The starting design was an antibody Fv that sat across several strands of its target and reached the adjoining loops and a helix. The target was the UPF0248 protein H5T49_04415 from Candidatus Hadarchaeia. Nothing was measured in the laboratory: all structures and effects on binding were computed.

Target sequence: MGAREVLNKIKWGGREKLDDVKITIVHRGAPGNRREISGKDIIELGPGFLKVMMPEGETYIPYHRITRIEVCGNLRYEKKSRTPTHRS

Starting design: VH: EVQLVQSGAEVKKPGASVKVSCKASGYTDNYYTMHWVRQAPGQGLEWIGYILLLSLRTTYARKFQGRVTMTADTSTSTVYMELSSLRSEDTAVYYCARADKFGYLYFDYWGQGTLVTVSS VL: DVQVTQSPSSLSASVGDRVTITCRSSQSVTYNGKISFLSWYLHKPGKAPQLLIYEGSKRASGVPDRFSGSGSGTDFTLTISSLQPEDFATYYCQQHFQHPYTFGQGTKVEIK

Structure prediction before any mutation:
């Protein structure tokens, strides 16, 4: 399940609020090469991008740049999850 | 169903201000942008700006920057647009329009329009 | 700012006619060559505008099949395959790729 689908589920699921969402993206030049976005600043959930209101203005974030999505501190999406394959 | 109901027509003198309200009723959350669009007599539609309901942040067309202020009262589901330093060319019908977050900012619900007349 | 120009500015047509309206933007309004931020609206005097087409080609809910949109990049077309009495109106395209979210100047479709 990709980042867009997770955000859609939060909006339409009725149990969690976008107000409480924190999105972490890859952002070169920022501390730790990451930046956090509040769900409150989402303008549009596009088909290939998230459109957000940043201090520097409207910004398009491709979904592949999203590394984490949290709701009230609870992880809902993390890009780099790998499960070792156990072969017998 | 969402309905957008705007305040009534206004007559103003040049140099005054006008504040138009837009009340949302029916099922609604705050996961949208409210846009304002106007149409002067004999002219086309002109986009003014929007307010993002969750954060109350605003974006205005450069033409209106410094003269327009958009605010919201979430307890009453009402958005306001105030335009100051009115001129005769500001005579227009002003619409509020809601953008669905999944619709790439297209306007699926519109208010009925508010005529603002600026005359000496 | 992205400028949006419609053609023609007005046209006269009869019920049953095929009508084509074009919309040209001063720069591409298509994200990654795939997603067009271009919408079409119908507007009648005394009424609020009505969404017809979004994403360049997708019909809004409740819009009849006779309305279709096509195009990408800078060039877009609205087609009404068989004009009906209720279709005499002014049509606007709008780009919403970047603010200001400019409208075309409008195309008035009048009865011949």
């Amino acid at each position: 399940m990709g980042a867009r689908e997770v955000l859609n589920k939060i909006k339409w699921g009725g149990r969690e609020k976008l107000d409480d969402v924190k999105i972490t993206i890859v952002h070169r030049g920022a501390p730790g090469n990451r930046r956090e976005i509040s769900g409150k600043d989402i303008i549009e959930l596009g088909p290939g991008f998230l459109k957000v209101m940043m201090p520097e203005g409207e910004t398009y974030i491709p979904y592949h740049r999203i590394t984490r999505i949290e709701v009230c501190g609870n992880l809902r999406y993390e890009k780099k999850s790998r499960t070792p394959t156990h072969r017998s | 169903e969402v309905q957008l109901v705007q305040s009534g027509a206004e007559v103003k003198k040049p140099g005054a201000s006008v504040k138009v309200s837009c009340k949302a009723s029916g099922y609604t959350d705050n996961y949208y942008t409210m846009h304002w669009v106007r149409q002067a007599p004999g002219q086309g539609l002109e986009w003014i700006g929007y307010i993002l309901l969750l954060s109350l942040r605003t974006t205005y067309a450069r033409k209106f920057q410094g003269r327009v202020t958009m605010t919201a009262d979430t307890s009453t589901s009402t958005v306001y647009m105030e335009l100051s330093s009115l001129r005769s060319e500001d005579t227009a019908v002003y619409y509020c329009a809601r953008a669905d977050k999944f619709g790439y900012l297209y306007f699926d619900y519109w208010g009925q329009g508010t005529l603002v007349t600026v005359s000496s | 700012d992205v400028q949006v120009t419609q053609s023609p500015s007005s046209l006269s047509a009869s019920v049953g006619d095929r009508v084509t309206i074009t919309c040209r933007s001063s720069q591409s309004v298509t994200y990654n060559g795939k997603i067009s931020f271009l919408s079409w609206y119908l507007h009648k005097p005394g009424k609020a505008p009505q969404l017809l087409i979004y994403e360049g080609s997708k019909r809004a809910s409740g819009v009849p099949d006779r309305f279709s949109g096509s195009g990408s990049g800078t060039d877009f077309t609205l087609t009404i395959s068989s004009l009906q009495p209720e279709d005499f109106a002014t049509y606007y395209c709008q780009q919403h790729f970047q603010h200001p979210y400019t409208f075309g100047q409008g195309t008035k479709v009048e009865i011949k």

Residues are numbered sequentially along each chain, not by an antibody scheme. The heavy-chain loop CDR-H2 lay over target Lys40, Asp41, Ile43 and Met53, while CDR-H1 touched Leu18. CDR-H3 followed the target strand from Ile43 to Leu45 and reached Lys11 in the helix. The light-chain loops covered target Phe49 and Tyr60 and hydrogen-bonded to Lys51 and Glu58. Each candidate added one mutation to the baseline, the best design up to that point.

With heavy-chain L54D in CDR-H2, predicted binding dropped. Leucine had rested against target loop residues Asp19 and Lys40, whereas the aspartate candidate could not be placed reliably. Losing nonpolar surface and bringing a negative charge near Asp19 were both plausible causes. Leucine stayed.

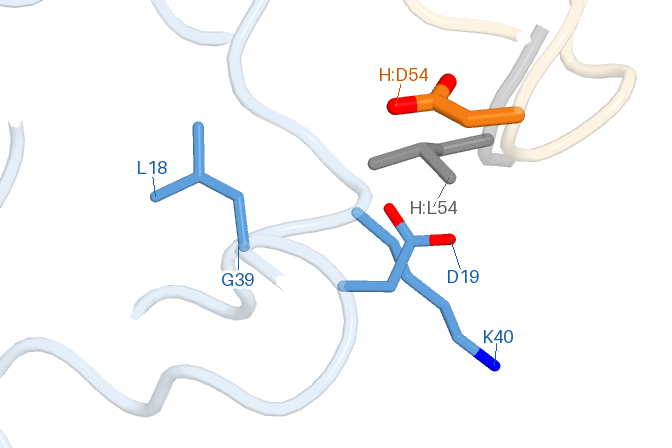
Heavy-chain L54D, with the old side chain in gray, the new one in orange and target Leu18, Asp19, Gly39 and Lys40 in blue. In every panel, a dashed line is a polar contact in that particular model; the text goes by what most predictions agree on, which may be fewer bonds.

Taken on its own, heavy-chain L105Y in CDR-H3 appeared neutral for modelled binding. Leucine had lain against target Ile43, Glu44 and Lys51, and tyrosine found no lasting partner. The contacts did not explain why this loss cost so little. The baseline was unchanged.

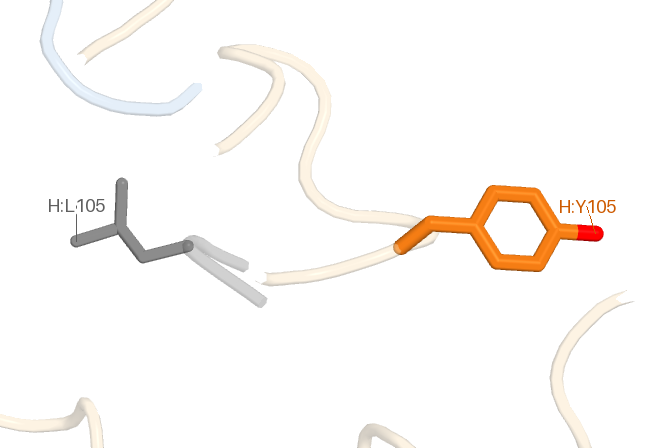
Heavy-chain L105Y, with the old binder laid onto the new pose and no target residue near enough to draw.

With heavy-chain K101I in CDR-H3, the candidate was predicted to rank far above the baseline, and it became the new one. Lysine had made a backbone-to-backbone hydrogen bond with target Leu45. Isoleucine preserved that bond and added packing against target Ile42 and Ile43, while light-chain Ile35 gained contact with target Phe49. A branched hydrocarbon probably suited the two target isoleucines better than a flexible, charged side chain did.

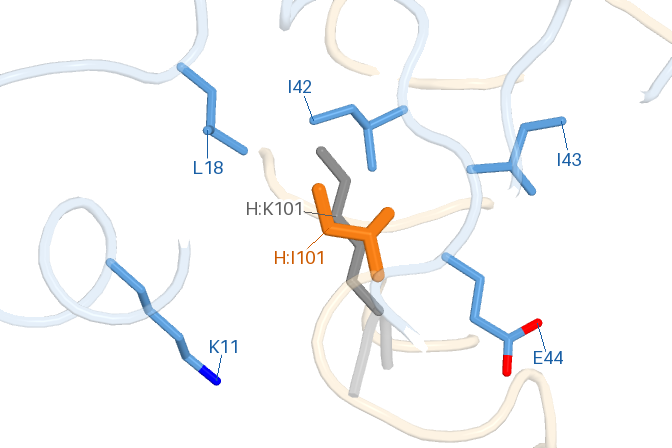
Heavy-chain K101I among target Lys11, Leu18, Ile42, Ile43 and Glu44.

Given heavy-chain S55Q in CDR-H2, computed binding fell sharply. Serine had sat against target Lys40, and with glutamine no dependable pose emerged. The longer side chain may have lacked room beside this target loop. Serine was retained.

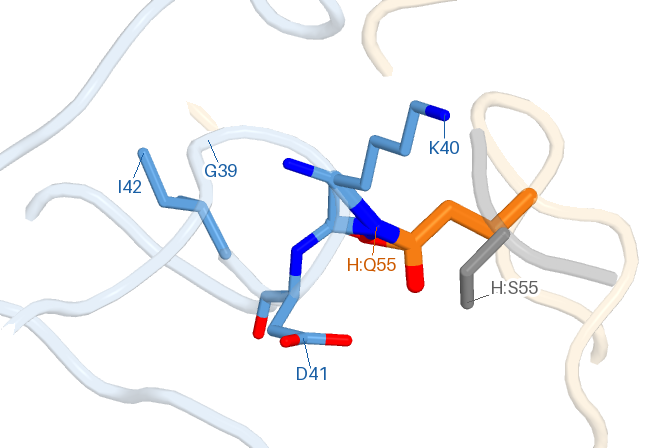
Heavy-chain S55Q beside target Gly39, Lys40, Asp41 and Ile42.

By itself, light-chain I35T in CDR-L1 appeared to favor predicted binding, and it was carried forward. Isoleucine had touched target Pro47 and Phe49, while threonine in this model touched only Pro47. Reduced contact did not account for the gain, although a smaller, more polar residue may have suited a partly exposed position.

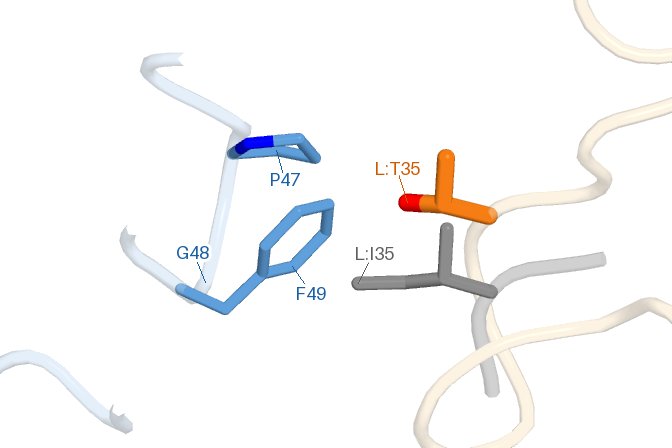
Light-chain I35T with target Pro47, Gly48 and Phe49.

Carrying heavy-chain Y50H in CDR-H2, the candidate was expected to rank far below the baseline and was set aside. Tyrosine had packed against target Ile43, Met53 and Glu58 and hydrogen-bonded to Glu58. Histidine kept a hydrogen bond to Glu58 but lost the packing, which suggested that the larger, less polar ring mattered.

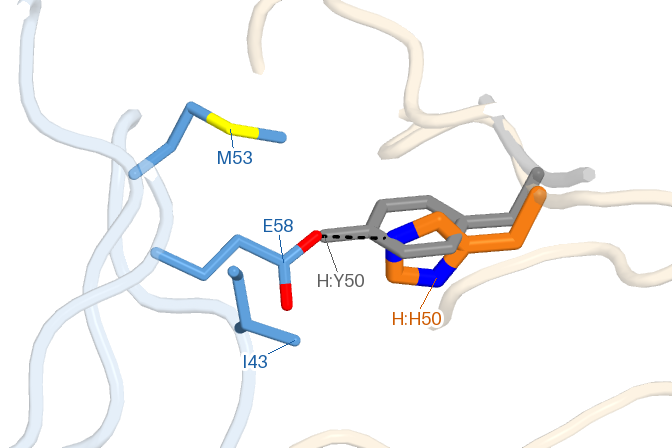
Heavy-chain Y50H with target Ile43, Met53 and Glu58.

After heavy-chain R57D in CDR-H2, modelled binding dropped steeply. Arginine had formed a salt bridge with target Asp41 and leaned on Met53. The aspartate candidate had no trustworthy pose, but reversing the charge presumably turned attraction to Asp41 into repulsion. Arginine stayed.

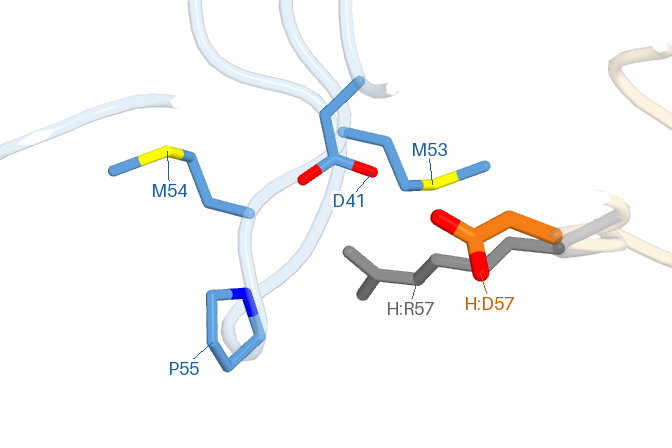
Heavy-chain R57D laid onto the earlier design's pose, with target Asp41, Met53, Met54 and Pro55.

Taken alone, heavy-chain R57Y appeared to disfavor predicted binding strongly, and it was not kept. Tyrosine still met target Met53, but the salt bridge to Asp41 disappeared, as did the contact between heavy-chain Tyr50 and Met53. Both substitutions at this position therefore pointed to a need for positive charge opposite Asp41.

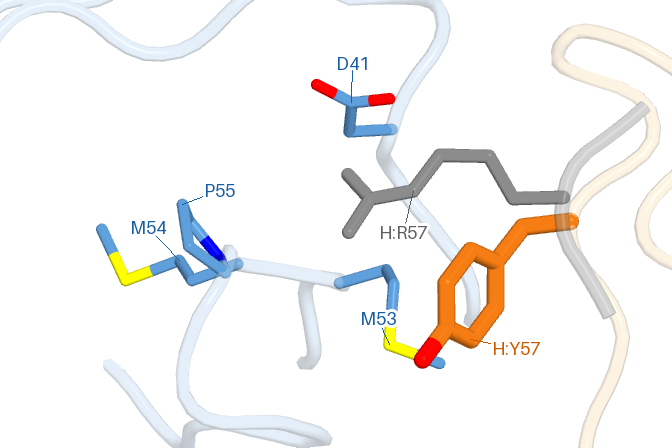
Heavy-chain R57Y near target Asp41, Met53, Met54 and Pro55.

With light-chain H99S in CDR-L3, the candidate was predicted to outrank the baseline and replaced it. Histidine had packed against target Glu58, whereas serine hydrogen-bonded to that residue through its backbone. The small side chain may have let the main chain approach the glutamate.

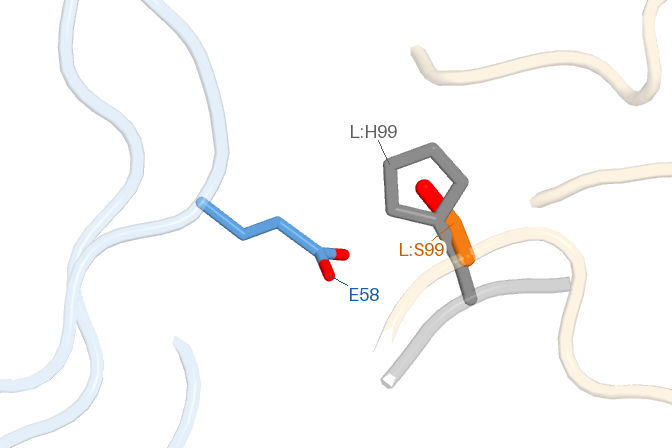
Light-chain H99S beside target Glu58.

Given heavy-chain Y104P in CDR-H3, computed binding stayed level. Although tyrosine had touched the target in the starting design, it had no persistent contact in the current baseline. Proline only grazed target Glu44, and the backbone of heavy-chain Leu105 gained a hydrogen bond to that residue. The aromatic ring seemed dispensable, but the baseline stood.

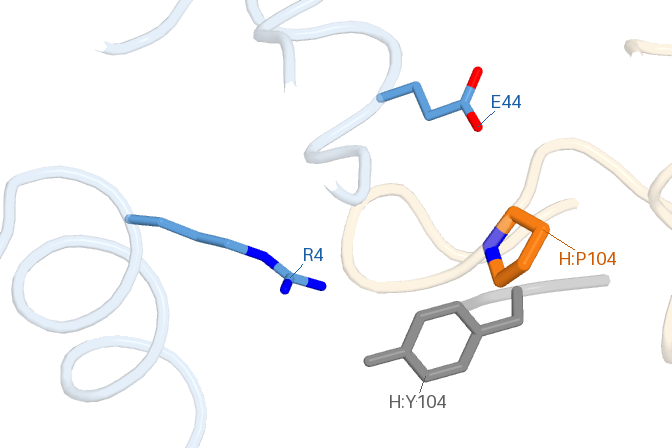
Heavy-chain Y104P with target Arg4 and Glu44.

On its own, heavy-chain Y50F appeared to leave predicted binding about the same, so tyrosine remained. Phenylalanine kept the packing on target Met53 and gave up the hydrogen bond to Glu58, which gained one from light-chain Ser99. Read alongside Y50H, this suggested that the six-membered ring counted for more than the hydroxyl, though the serine may have compensated.

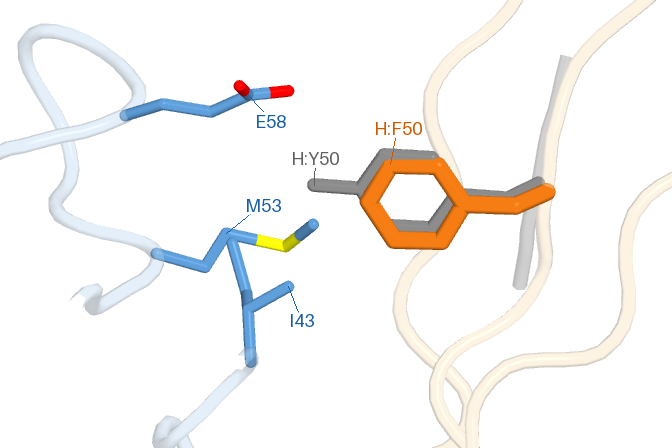
Heavy-chain Y50F with target Ile43, Met53 and Glu58.

With light-chain Y101K in CDR-L3, the candidate was expected to rank below the baseline and was discarded. Tyrosine had hydrogen-bonded to target Lys51 and Glu58 and rested against the latter. Lysine formed a salt bridge with Glu58, and light-chain Ser99 added a hydrogen bond there, but the new charge lay close to target Lys51. Repulsion and the lost tyrosine contacts probably outweighed these gains. A neutral hydroxyl can serve both members of an oppositely charged pair, whereas a charge attracts one and repels the other.

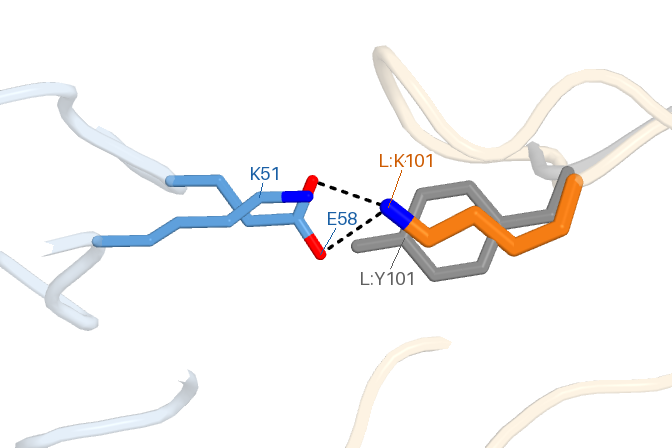
Light-chain Y101K with target Lys51 and Glu58.

After light-chain F37M in CDR-L1, modelled binding held steady. Methionine lay against target Phe49 and Tyr60 just as phenylalanine had, so nonpolar bulk seemed sufficient for this aromatic patch. The baseline kept phenylalanine.

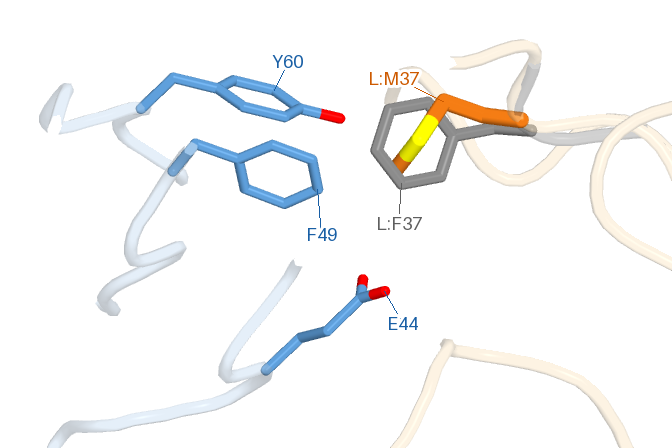
Light-chain F37M with target Glu44, Phe49 and Tyr60.

In isolation, light-chain H96S in CDR-L3 appeared neutral for computed binding and was not adopted. Both residues hydrogen-bonded to target Lys51 through the backbone, which probably explained the tolerance. Heavy-chain Ile101 lost contact with target Ile42 at no evident cost.

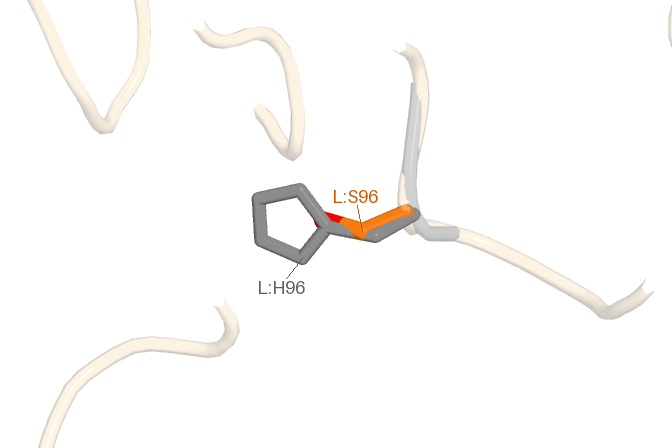
Light-chain H96S, with no target residue close enough to draw.

Bearing heavy-chain F102V in CDR-H3, the candidate was predicted to fall below the baseline. Phenylalanine had spanned target Lys11 in the helix, Leu18 in a loop and Leu45 in a strand. Valine reached only Lys11 and Trp12. Elsewhere, heavy-chain Asp29 gained a salt bridge to target Lys11 and heavy-chain Gly103 a backbone hydrogen bond with Leu45, while heavy-chain Leu54 and Ile101 lost their packing on target Leu18 and Ile42, respectively. The added polar bonds apparently could not replace the hydrophobic contact, and phenylalanine stayed.

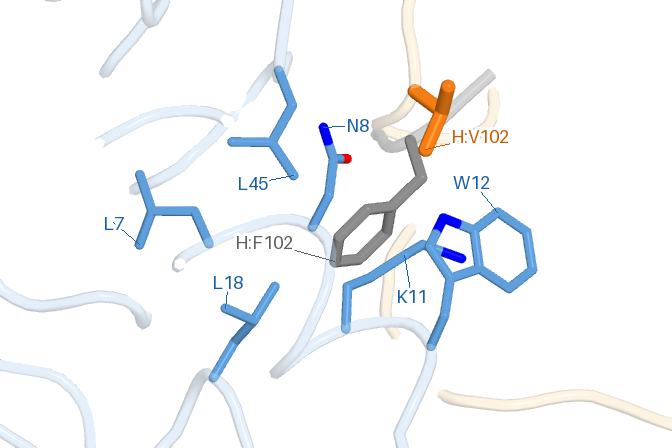
Heavy-chain F102V among target Leu7, Asn8, Lys11, Trp12, Leu18 and Leu45.

With heavy-chain T59I in CDR-H2, predicted binding remained level. Threonine had merely brushed target Met53, while isoleucine packed against Met53 and Glu58. The added contact brought no clear benefit, perhaps because it lay at the rim of the interface, and threonine was kept.

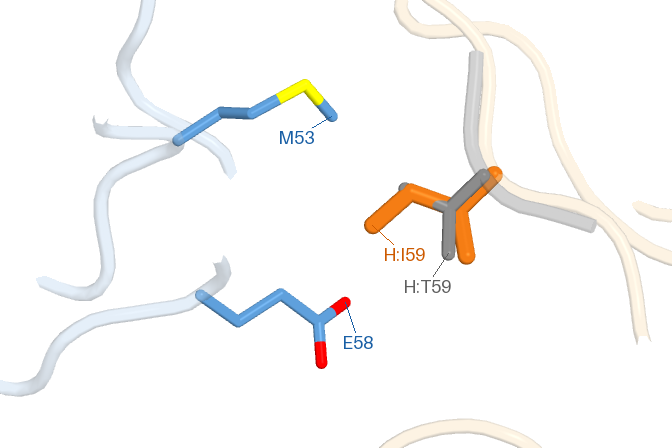
Heavy-chain T59I with target Met53 and Glu58.

Considered alone, light-chain S99Y appeared to disfavor modelled binding. Tyrosine exchanged the backbone hydrogen bond to target Glu58 for packing against it, much like the original histidine. Both bulky rings thus fared worse than serine, consistent with a need for close backbone approach. Serine remained.

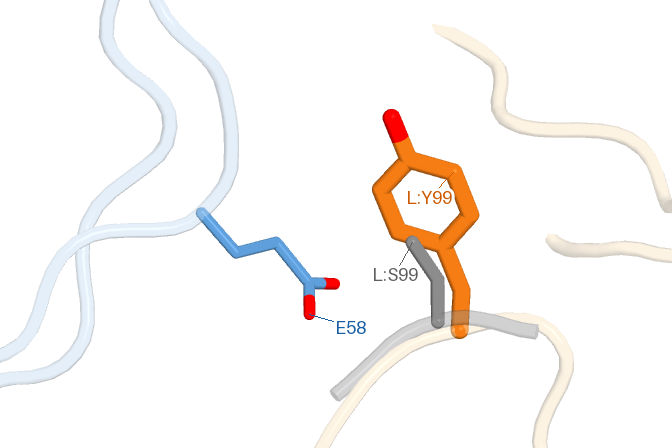
Light-chain S99Y beside target Glu58.

With heavy-chain T59S, the candidate was expected to rank alongside the baseline, which stood. Serine lost the faint contact that threonine had made with target Met53. Since neither adding nor removing contact had mattered much, this position seemed to contribute little.

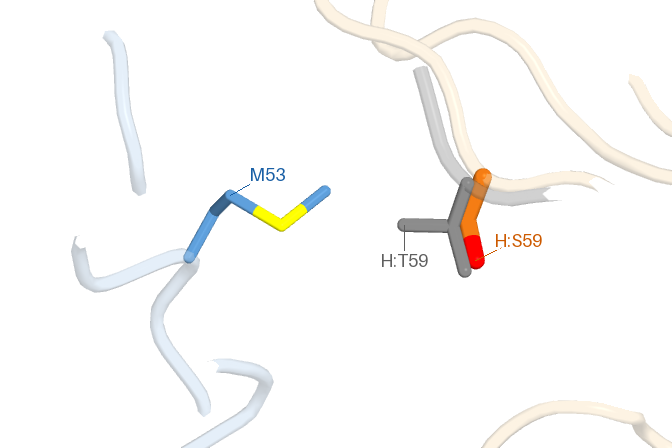
Heavy-chain T59S near target Met53.

The best design of the series combined heavy-chain K101I with light-chain I35T/H99S. It ranked far above the start in predicted binding, and its interface was modelled with confidence.

Final design: VH: EVQLVQSGAEVKKPGASVKVSCKASGYTDNYYTMHWVRQAPGQGLEWIGYILLLSLRTTYARKFQGRVTMTADTSTSTVYMELSSLRSEDTAVYYCARADIFGYLYFDYWGQGTLVTVSS VL: DVQVTQSPSSLSASVGDRVTITCRSSQSVTYNGKTSFLSWYLHKPGKAPQLLIYEGSKRASGVPDRFSGSGSGTDFTLTISSLQPEDFATYYCQQHFQSPYTFGQGTKVEIK

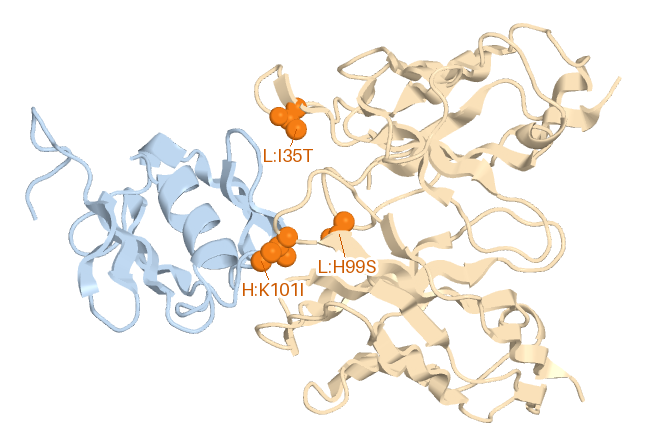
The final complex, with the target in pale blue, the binder in pale orange and the side chains that differ from the start as orange spheres.

On the heavy-chain side, the predictions favored hydrophobic residues in CDR-H3: Ile101 against target Ile42 and Ile43, with its backbone bonded to Leu45, and the large ring of Phe102 across target Lys11, Leu18 and Leu45. In CDR-H2 they favored tyrosine or phenylalanine at position 50 against target Met53, positively charged Arg57 opposite target Asp41, and nonpolar Leu54 and small Ser55 beside target Lys40. On the light-chain side, they favored threonine over isoleucine at position 35, nonpolar bulk at 37 against target Phe49 and Tyr60, small Ser99 with its backbone bonded to target Glu58, and neutral Tyr101 linking target Lys51 and Glu58.

Heavy-chain positions 59, 104 and 105 and light-chain position 96 tolerated the substitutions tried. The predictions argued against acidic residues near target Asp19 or Asp41, an uncharged replacement for heavy-chain Arg57, positive charge beside target Lys51, smaller replacements for the six-membered rings at heavy-chain 50 and 102, and added bulk at heavy-chain 55 or light-chain 99.